# Design review: a nanobody against a Nudix hydrolase domain

The starting design was a 122-residue nanobody (VHH) set against a helix and neighbouring loops of a Nudix hydrolase domain-containing protein from Dothideomycetes. All structures and binding effects described here were computed, not measured.

Target sequence: MTEAERPKIGVGVIIHDNAGNIVMGERAGSHGAGTLQCPGGHLEYGESFAETAAREVLEETGLEVGNIKFLTATNDVFGEGKHYVTIFVTCTITGDNKTPMPMEPHKCAAWSWIPWTQMWAWAGEQAKAEQEGKEVQKNLFLPLVNLWREYPEMKDALVGR

Starting design: EVQLVESGGRLVRTGGSLRLSCAASGRTSDAVNYGWFRQAPGKEREVVAAINLGDGSTWHADFVKGRFTISRDNAKNTVYLQMNSLKPEDTAVYYCAAMTYNKETRKPGQYWGQGTQVTVSS

Structure prediction before any mutation:
Amino acid sequence: MTEAERPKIGVGVIIHDNAGNIVMGERAGSHGAGTLQCPGGHLEYGESFAETAAREVLEETGLEVGNIKFLTATNDVFGEGKHYVTIFVTCTITGDNKTPMPMEPHKCAAWSWIPWTQMWAWAGEQAKAEQEGKEVQKNLFLPLVNLWREYPEMKDALVGR
Amino acid sequence: EVQLVESGGRLVRTGGSLRLSCAASGRTSDAVNYGWFRQAPGKEREVVAAINLGDGSTWHADFVKGRFTISRDNAKNTVYLQMNSLKPEDTAVYYCAAMTYNKETRKPGQYWGQGTQVTVSS
Repeated sequence: MTEAERPKIGVGVIIHDNAGNIVMGERAGSHGAGTLQCPGGHLEYGESFAETAAREVLEETGLEVGNIKFLTATNDVFGEGKHYVTIFVTCTITGDNKTPMPMEPHKCAAWSWIPWTQMWAWAGEQAKAEQEGKEVQKNLFLPLVNLWREYPEMKDALVGR
Repeated sequence: EVQLVESGGRLVRTGGSLRLSCAASGRTSDAVNYGWFRQAPGKEREVVAAINLGDGSTWHADFVKGRFTISRDNAKNTVYLQMNSLKPEDTAVYYCAAMTYNKETRKPGQYWGQGTQVTVSS
């Protein structure tokens, strides 16, 4: 057994509009390139989950967010030496700018509002297709598929938030 | 704490050009991005263009692509919006905004200028 790398901690940020829509974009330039994701990034030394979420959302989308609440965590083994624990948080936009801008276009060139129910449906389709050895047309970033797998009750996660 | 002062807004004819300036002062080292926004009477504020201070990447809304260009002069702490092929629909108050991150407090911030009026006549 070599001294393998340990899992890293990521924060995935579910920015919602109180109407059941969330901000999503297509990943580029790193693991999971070509898949649809929420904004997010690495937990840095000394940060709280909320601090990571606010920083990464600002850097990636130009949005100022608040009402940041812990949702759950997923254990995400990507293969090829990539392994993350992803902390999911929910939040809303608190700043005057309501439009997510692709501020790091080499990492994500566009952001869109997607219904949570649509994302959830895509996650389920992907999980079932992978079990059957089939392909899907829309691939989500792995932590979102694992959210579907590990926490079926999260289908209604945005109700009352 | 970033202060932003826009200038350059005026009346121009359809098809004309105009350059807006946004002078930044204060804790400008905290700035992560600058953006230009606009708000026409009775409409919501909308983003026009943005520039990432880390790598200089720019983004422009589809309704201004090919006509407007955001740029920055690092030495002057000034962000520009070059506006060409102006249309009456571009009439609005244009705002500069700075999105900031304070590494000591770990807090983001958002700062706005007072705006500058652009009017495009037919």

Numbering is sequential along each chain, with no antibody scheme applied.

CDR3 covered the helix, with binder Met99, Tyr101 and Pro108 against target Leu58, Arg55 and Ala54, respectively. Binder Arg106 reached target Glu51 and the loop around Gly46, while Val32 of CDR1 met target Glu59.

A long target loop, from Gly95 to His106, formed the other side of the site. CDR2 residues Ala50, Asn52, Ser57 and Trp59, together with Asn33 of CDR1, lined its Pro102 to Pro105 stretch. Binder Gln110 and framework residues Phe37, Val47 and Trp112 met its Asp96 to Met101 stretch.

Each candidate was made from the best design so far, called the template, and compared with it.

## The base of CDR3 and the CDR2 strands

The first candidate carried Gln110→Ile, replacing a CDR3 residue that hydrogen-bonded to the backbone of target Asp96. This binder was predicted to hold the target far less avidly than the template and was dropped. It could not be placed reliably, so its new contacts were unknown. Isoleucine has no polar side-chain group, which made loss of the hydrogen bond a plausible cause.

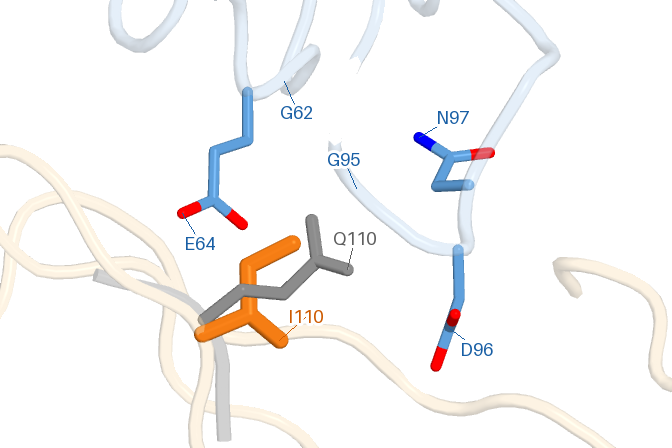
Gln110→Ile near target Asp96 and Asn97, with the old side chain in gray, the new one in orange and target residues in blue. The close-ups each come from a single predicted structure, whose polar contacts are dashed; only those that persist from model to model count as bonds in the text.

Ser57→Val changed a CDR2 residue resting on target Pro105. There was reason to expect neither stronger nor weaker binding, and the template kept serine. Valine met the same proline, and binder Ala50 and Trp59 picked up contacts with target Met101. The serine hydroxyl apparently contributed little, and the extra nonpolar contact brought no evident benefit.

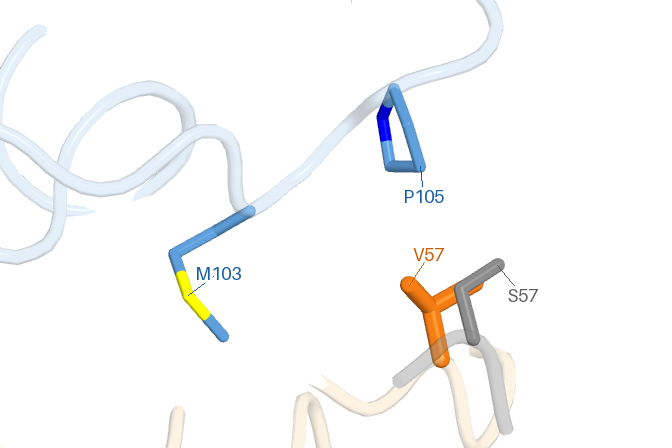
Ser57→Val beside target Met103 and Pro105.

Pro108→Met replaced the CDR3 proline lying against target Ala54. Relative to the template, it seemed in the model to strongly disfavor complex formation, so proline stayed. No dependable arrangement of the two chains emerged. Proline restricts the backbone and may have held CDR3 in shape, or the longer methionine may have lacked room against the helix.

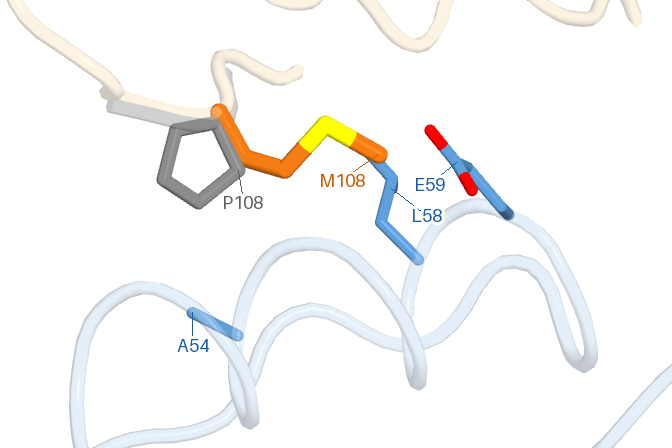
Pro108→Met laid onto the template's pose, with target Ala54, Leu58 and Glu59.

Ile51→Phe altered a CDR2 residue that only grazed target Met103. The resulting binder was expected to bind much less avidly than the template and was set aside. It adopted a different pose, in which Phe51 made no consistent contact with the target. This position usually faces the nanobody's core, so a bulky ring may have displaced the neighbouring contact residues, Ala50 and Asn52.

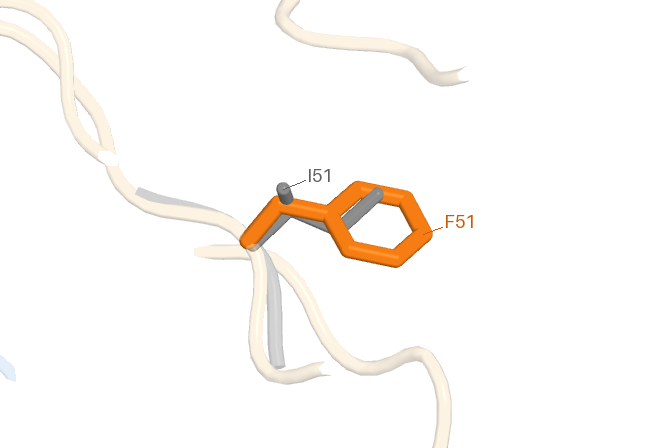
Ile51→Phe with the old binder laid onto the new pose, and no target residue near enough to be drawn.

## The target helix and the Met103 loop

Tyr101→Trp enlarged the CDR3 aromatic that lay against target Arg55. The calculations gave reason to expect stronger binding, and this candidate became the template. Tryptophan spread across target Glu51, Ala54, Arg55 and Leu58. Elsewhere, binder Ala50 and Trp59 gained contact with target Met101, while binder Phe37 lost it and binder Pro108 left target Ala54. The broader indole probably helped by covering more of the helix face, including the nonpolar portions of its charged side chains.

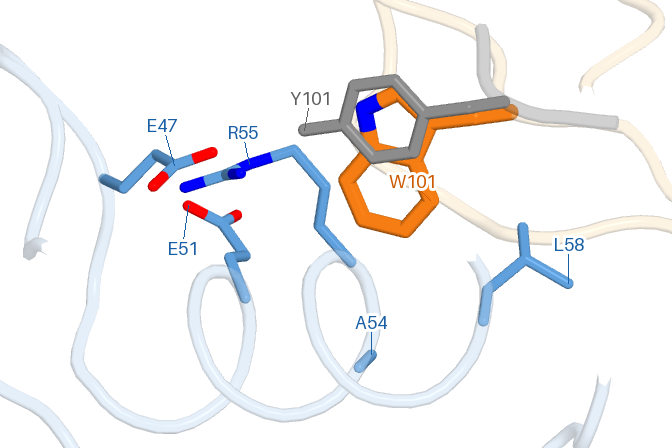
Tyr101→Trp with target Glu47, Glu51, Ala54, Arg55 and Leu58.

On the Trp101 template, Asn52→Tyr replaced the CDR2 residue hydrogen-bonded to the backbone of target Met103. Complex formation was predicted to be heavily disfavored, and the substitution was not kept. The model found no convincing placement for the binder. Tyrosine can form hydrogen bonds, but its hydroxyl sits much farther out than asparagine's amide and probably could not reproduce this close interaction.

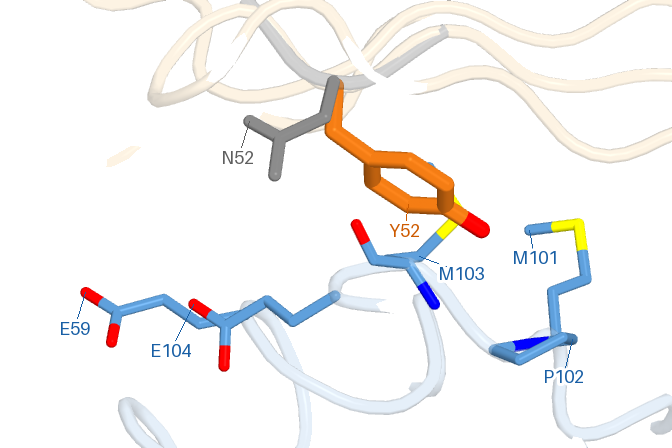
Asn52→Tyr laid onto the template's pose, with target Glu59 and Met101 to Glu104.

Trp59→Asp put a carboxylate where a CDR2 ring had covered target Met101 and Pro102. This binder was expected to engage the target far less avidly, leaving the template unchanged. Its position was too uncertain for contacts to be read. Methionine and proline side chains offer a charge little to replace the water it sheds on binding, which was a likely source of the penalty.

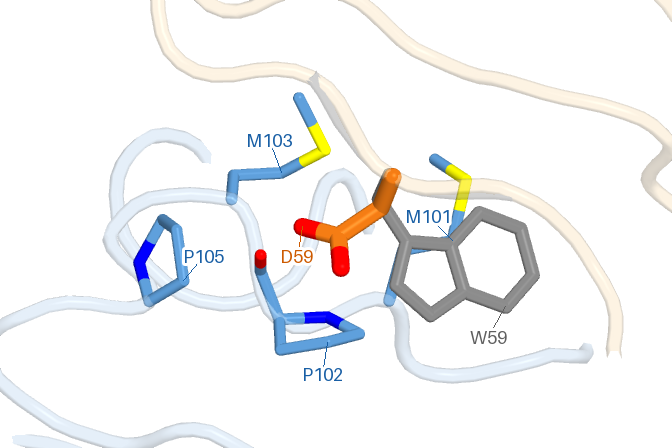
Trp59→Asp laid onto the template's pose, with target Met101, Pro102, Met103 and Pro105.

## Charged side chains and backbone contacts

Trp101→Arg/Arg106→His changed two CDR3 residues. The tryptophan had spanned the target helix, while the arginine had formed a salt bridge with target Glu51, hydrogen-bonded to the Gly46 backbone and leaned on Glu47. There was reason to expect much weaker binding, and the pair was discarded.

The pose shifted. Binder Arg101 paired with target Glu59 but lay against the like-charged Arg55, which binder His106 only brushed. Binder Asn52 lost its backbone hydrogen bond, and Val32 and Phe37 lost contacts, although Trp59 and Pro108 gained others. Repulsion and reduced helix coverage may both have contributed, but this candidate alone could not separate the two substitutions.

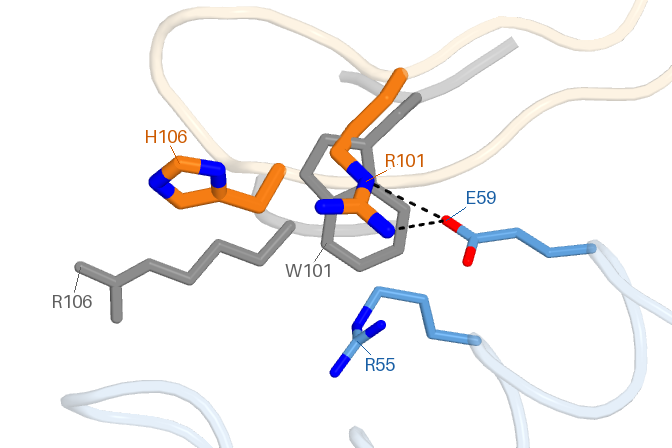
Trp101→Arg/Arg106→His with the old binder laid onto the new pose, showing target Arg55 and Glu59.

Arg106→His was then made alone, at the position that touched target Gly46, Glu47 and Glu51. Relative to the template, it seemed to disfavor the modelled complex, and arginine was retained. Histidine touched and hydrogen-bonded to target Glu51, without the salt bridge or the loop contacts. Either those losses or an awkward fit of the ring could have been responsible. The penalty was smaller than for the pair, suggesting that Trp101→Arg had added a cost of its own.

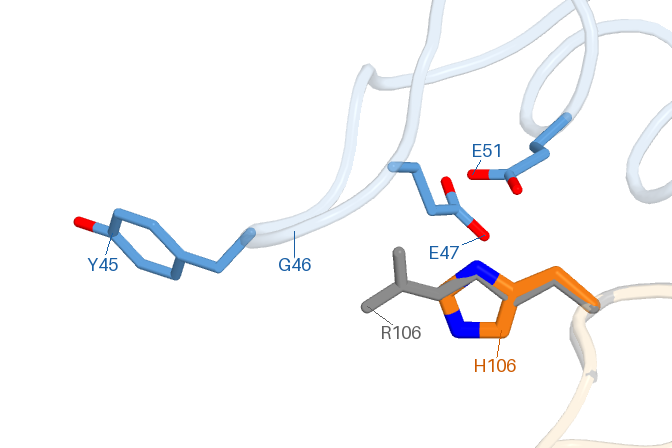
Arg106→His with target Tyr45, Gly46, Glu47 and Glu51.

Asn52→Asp exchanged the amide at the target Met103 backbone for an acid of nearly the same shape. The binder was predicted to bind far less avidly than the template, so asparagine remained. No trustworthy pose was obtained. Charged aspartate cannot donate a side-chain hydrogen bond and is costly to bury. Together with the tyrosine result, this suggested that the position needed both compact size and neutral amide chemistry.

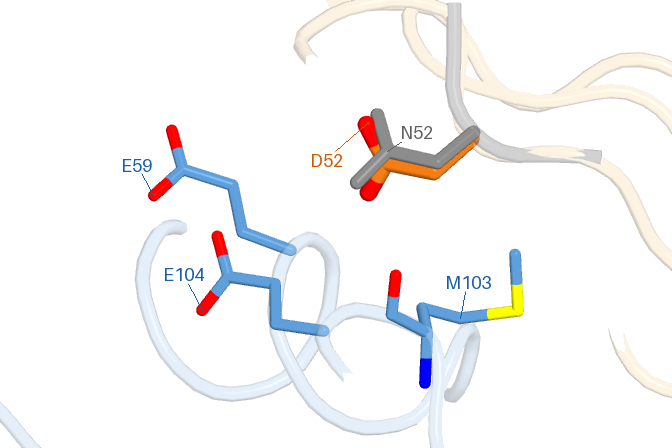
Asn52→Asp laid onto the template's pose, with target Glu59, Met103 and Glu104.

Arg106→His/Gln110→Arg replaced the arginine paired with target Glu51 and a glutamine that, in this template, only skimmed target Glu64 and Gly95 to Asn97. Much weaker binding was to be expected, and neither substitution was carried forward. His106 hydrogen-bonded to target Glu51 and touched Glu47, while Arg110 formed a salt bridge with target Glu64. The pair nevertheless fared worse than His106 alone, which these contacts did not explain. As with isoleucine, arginine may have fitted position 110 less well than glutamine.

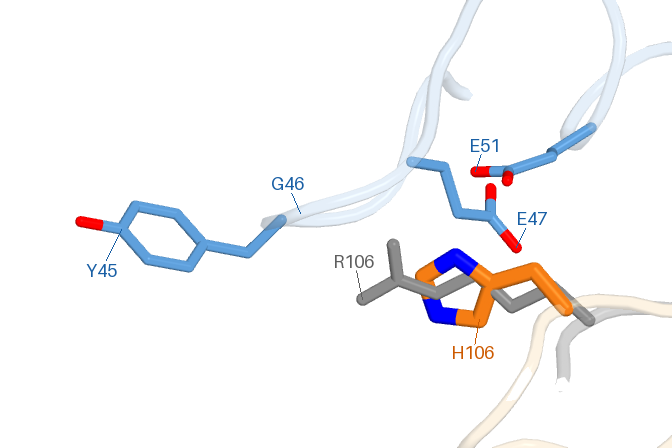
Arg106→His from the double substitution, with target Tyr45, Gly46, Glu47 and Glu51.

## The two ends of the helix face

Asn33→His/Gly54→Lys changed a CDR1 residue touching target Met103 and a CDR2 glycine with no persistent target contact. Relative to the template, the pair was predicted to favor complex formation, and both substitutions joined Trp101 in the new template. His33 kept the Met103 contact, lay against target Glu59 and hydrogen-bonded to the backbone of target Leu58 and Glu59. Lys54 found no regular partner.

Backbone groups near the end of a helix are often free to accept hydrogen bonds, so histidine offered one possible explanation. Lysine could also have acted through loop shape or overall charge, and neither substitution was made alone.

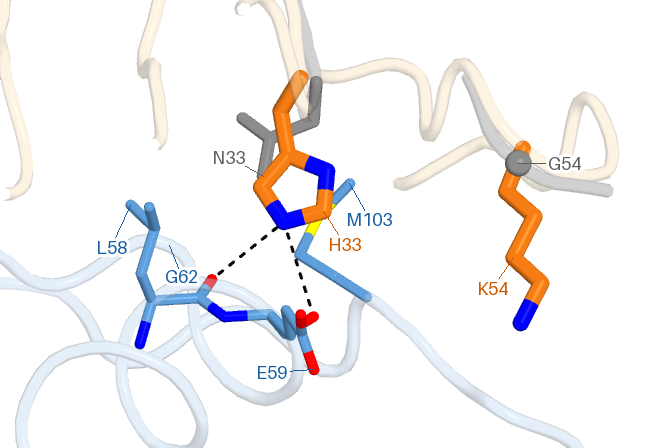
Asn33→His/Gly54→Lys with target Leu58, Glu59, Gly62 and Met103.

Arg106→Ser shortened the side chain that reached target Gly46, Glu47 and Glu51. This binder was expected to bind about as avidly as the template, which kept arginine. Serine merely touched target Glu51, with no salt bridge or backbone hydrogen bond. Those interactions therefore appeared dispensable here. The earlier histidine penalty may have reflected the ring itself, or a greater reliance on arginine in the previous template.

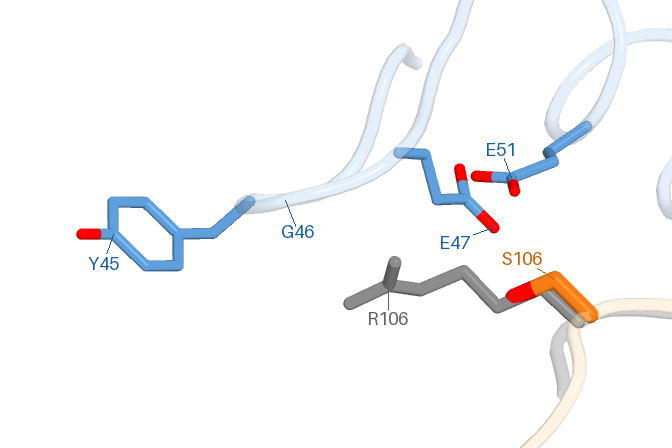
Arg106→Ser with target Tyr45, Gly46, Glu47 and Glu51.

His33→Leu replaced the ring that hydrogen-bonded to the target helix backbone and touched Glu59 and Met103. The model gave reason to expect binding of about the same strength, and histidine stayed. Leucine retained only the Met103 contact, while binder Val32 gained one with target Leu58. Nonpolar packing may have offset the missing hydrogen bonds, or they may have been worth little. Either reading cautioned against crediting them with the earlier gain.

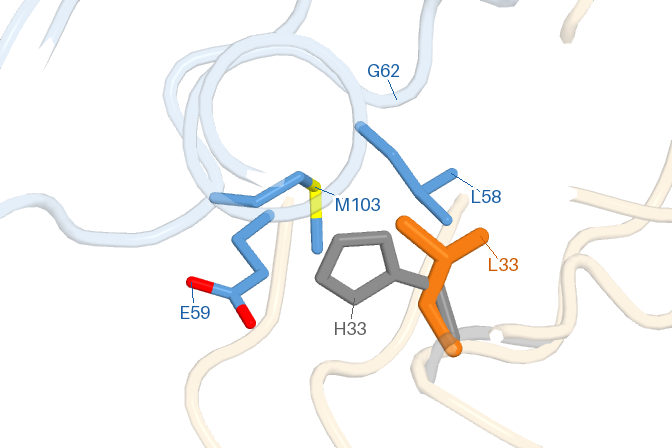
His33→Leu with target Leu58, Glu59, Gly62 and Met103.

## CDR2 along the methionine and proline patch

Ala50→Glu lengthened and charged a CDR2 residue lying against target Met101 and Met103. Relative to the template, it seemed to strongly disfavor the computed complex and was rejected. Glutamate still touched both methionines, but binder His33 lost its hydrogen bond to target Leu58, and binder Gln110 lost the one it made in this template to target Asp96. A larger, charged group in this nonpolar space probably disturbed the seating of the whole binder.

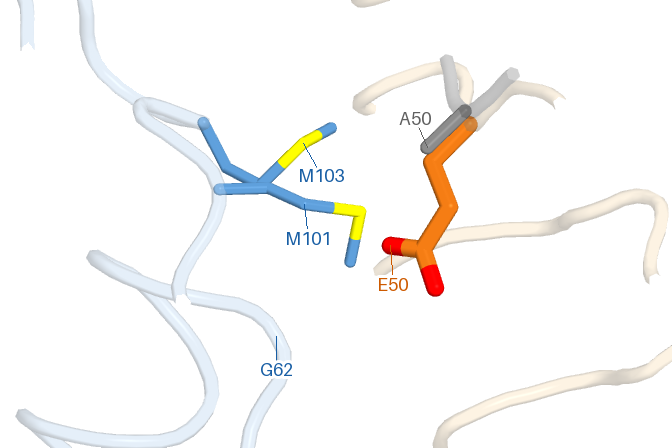
Ala50→Glu with target Gly62, Met101 and Met103.

Ser57→Asp introduced an acid at the CDR2 position touching target Pro105. The binder was predicted to bind about as avidly as the template, and serine was again retained. Aspartate kept the proline contact. With valine also tolerated, the position probably lay at the rim of the interface, where a charge could remain hydrated.

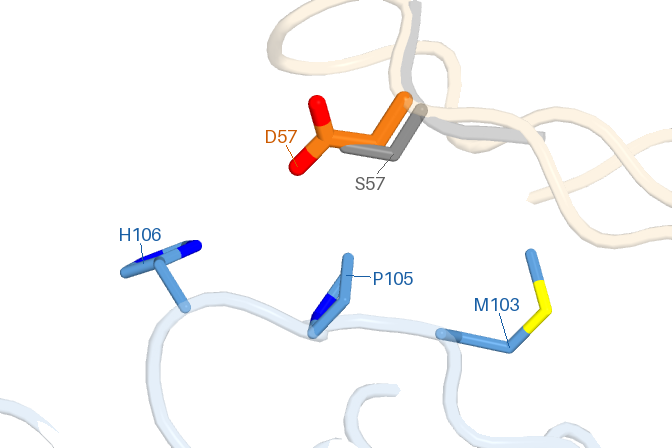
Ser57→Asp with target Met103, Pro105 and His106.

Trp59→Val shrank the CDR2 residue that now covered target Thr99, Met101 and Pro102. There was reason to expect stronger binding, and the candidate became the template. Valine kept the contact with target Pro102 and traded Thr99 and Met101 for Met103. A compact hydrophobic group may have let the target loop settle more comfortably against CDR2. This also suggested that the aspartate penalty at this position owed more to charge than to lost bulk.

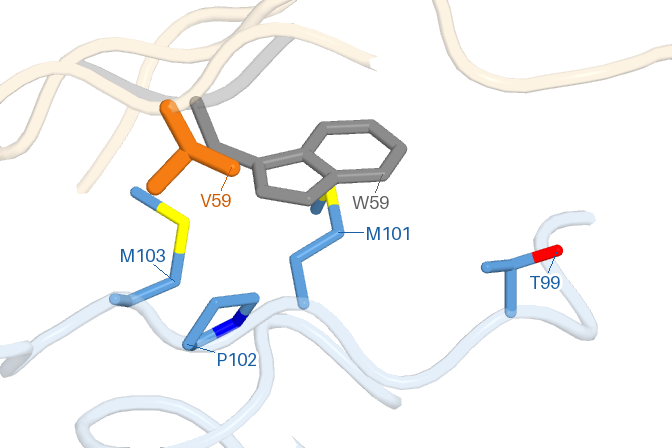
Trp59→Val with target Thr99, Met101, Pro102 and Met103.

## The whole interface

The best design of the series carried Asn33→His/Gly54→Lys/Trp59→Val/Tyr101→Trp. It was predicted to bind far better than the starting design, and its interface was modelled with confidence.

Final design: EVQLVESGGRLVRTGGSLRLSCAASGRTSDAVHYGWFRQAPGKEREVVAAINLKDGSTVHADFVKGRFTISRDNAKNTVYLQMNSLKPEDTAVYYCAAMTWNKETRKPGQYWGQGTQVTVSS

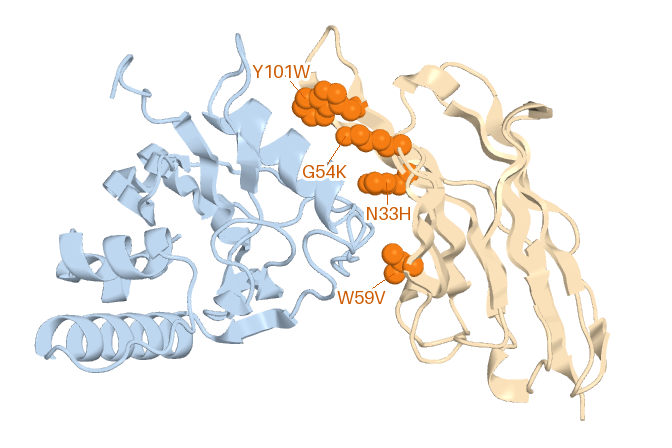
The whole final complex, with the target in pale blue, the binder in pale orange and side chains that differ from the start as orange spheres.

The predictions favored nonpolar side chains sized to each part of the target. On the helix, that meant a broad aromatic at binder position 101, covering target Ala54, Arg55 and Leu58. Along target Met101 to Met103, it meant small hydrophobic residues, alanine at binder position 50 and valine at 59. Binder Asn52 and Gln110 supplied neutral amides to the backbone of the same loop and were preferred over every replacement tried, although Arg110 was only examined in a pair. Binder Ile51 and Pro108 also appeared worth preserving, possibly for structural support, on the evidence of one alternative each.

Binder His33 and Lys54 were favored together, though leucine served about equally at 33. Position 57 accepted serine, valine or aspartate, and position 106 accepted serine in the template where it was tried. The predictions argued against acids at binder positions 50, 52 and 59, bulky rings at 51 and 52, histidine at 106 and, less directly, a positive charge at 101 beside target Arg55.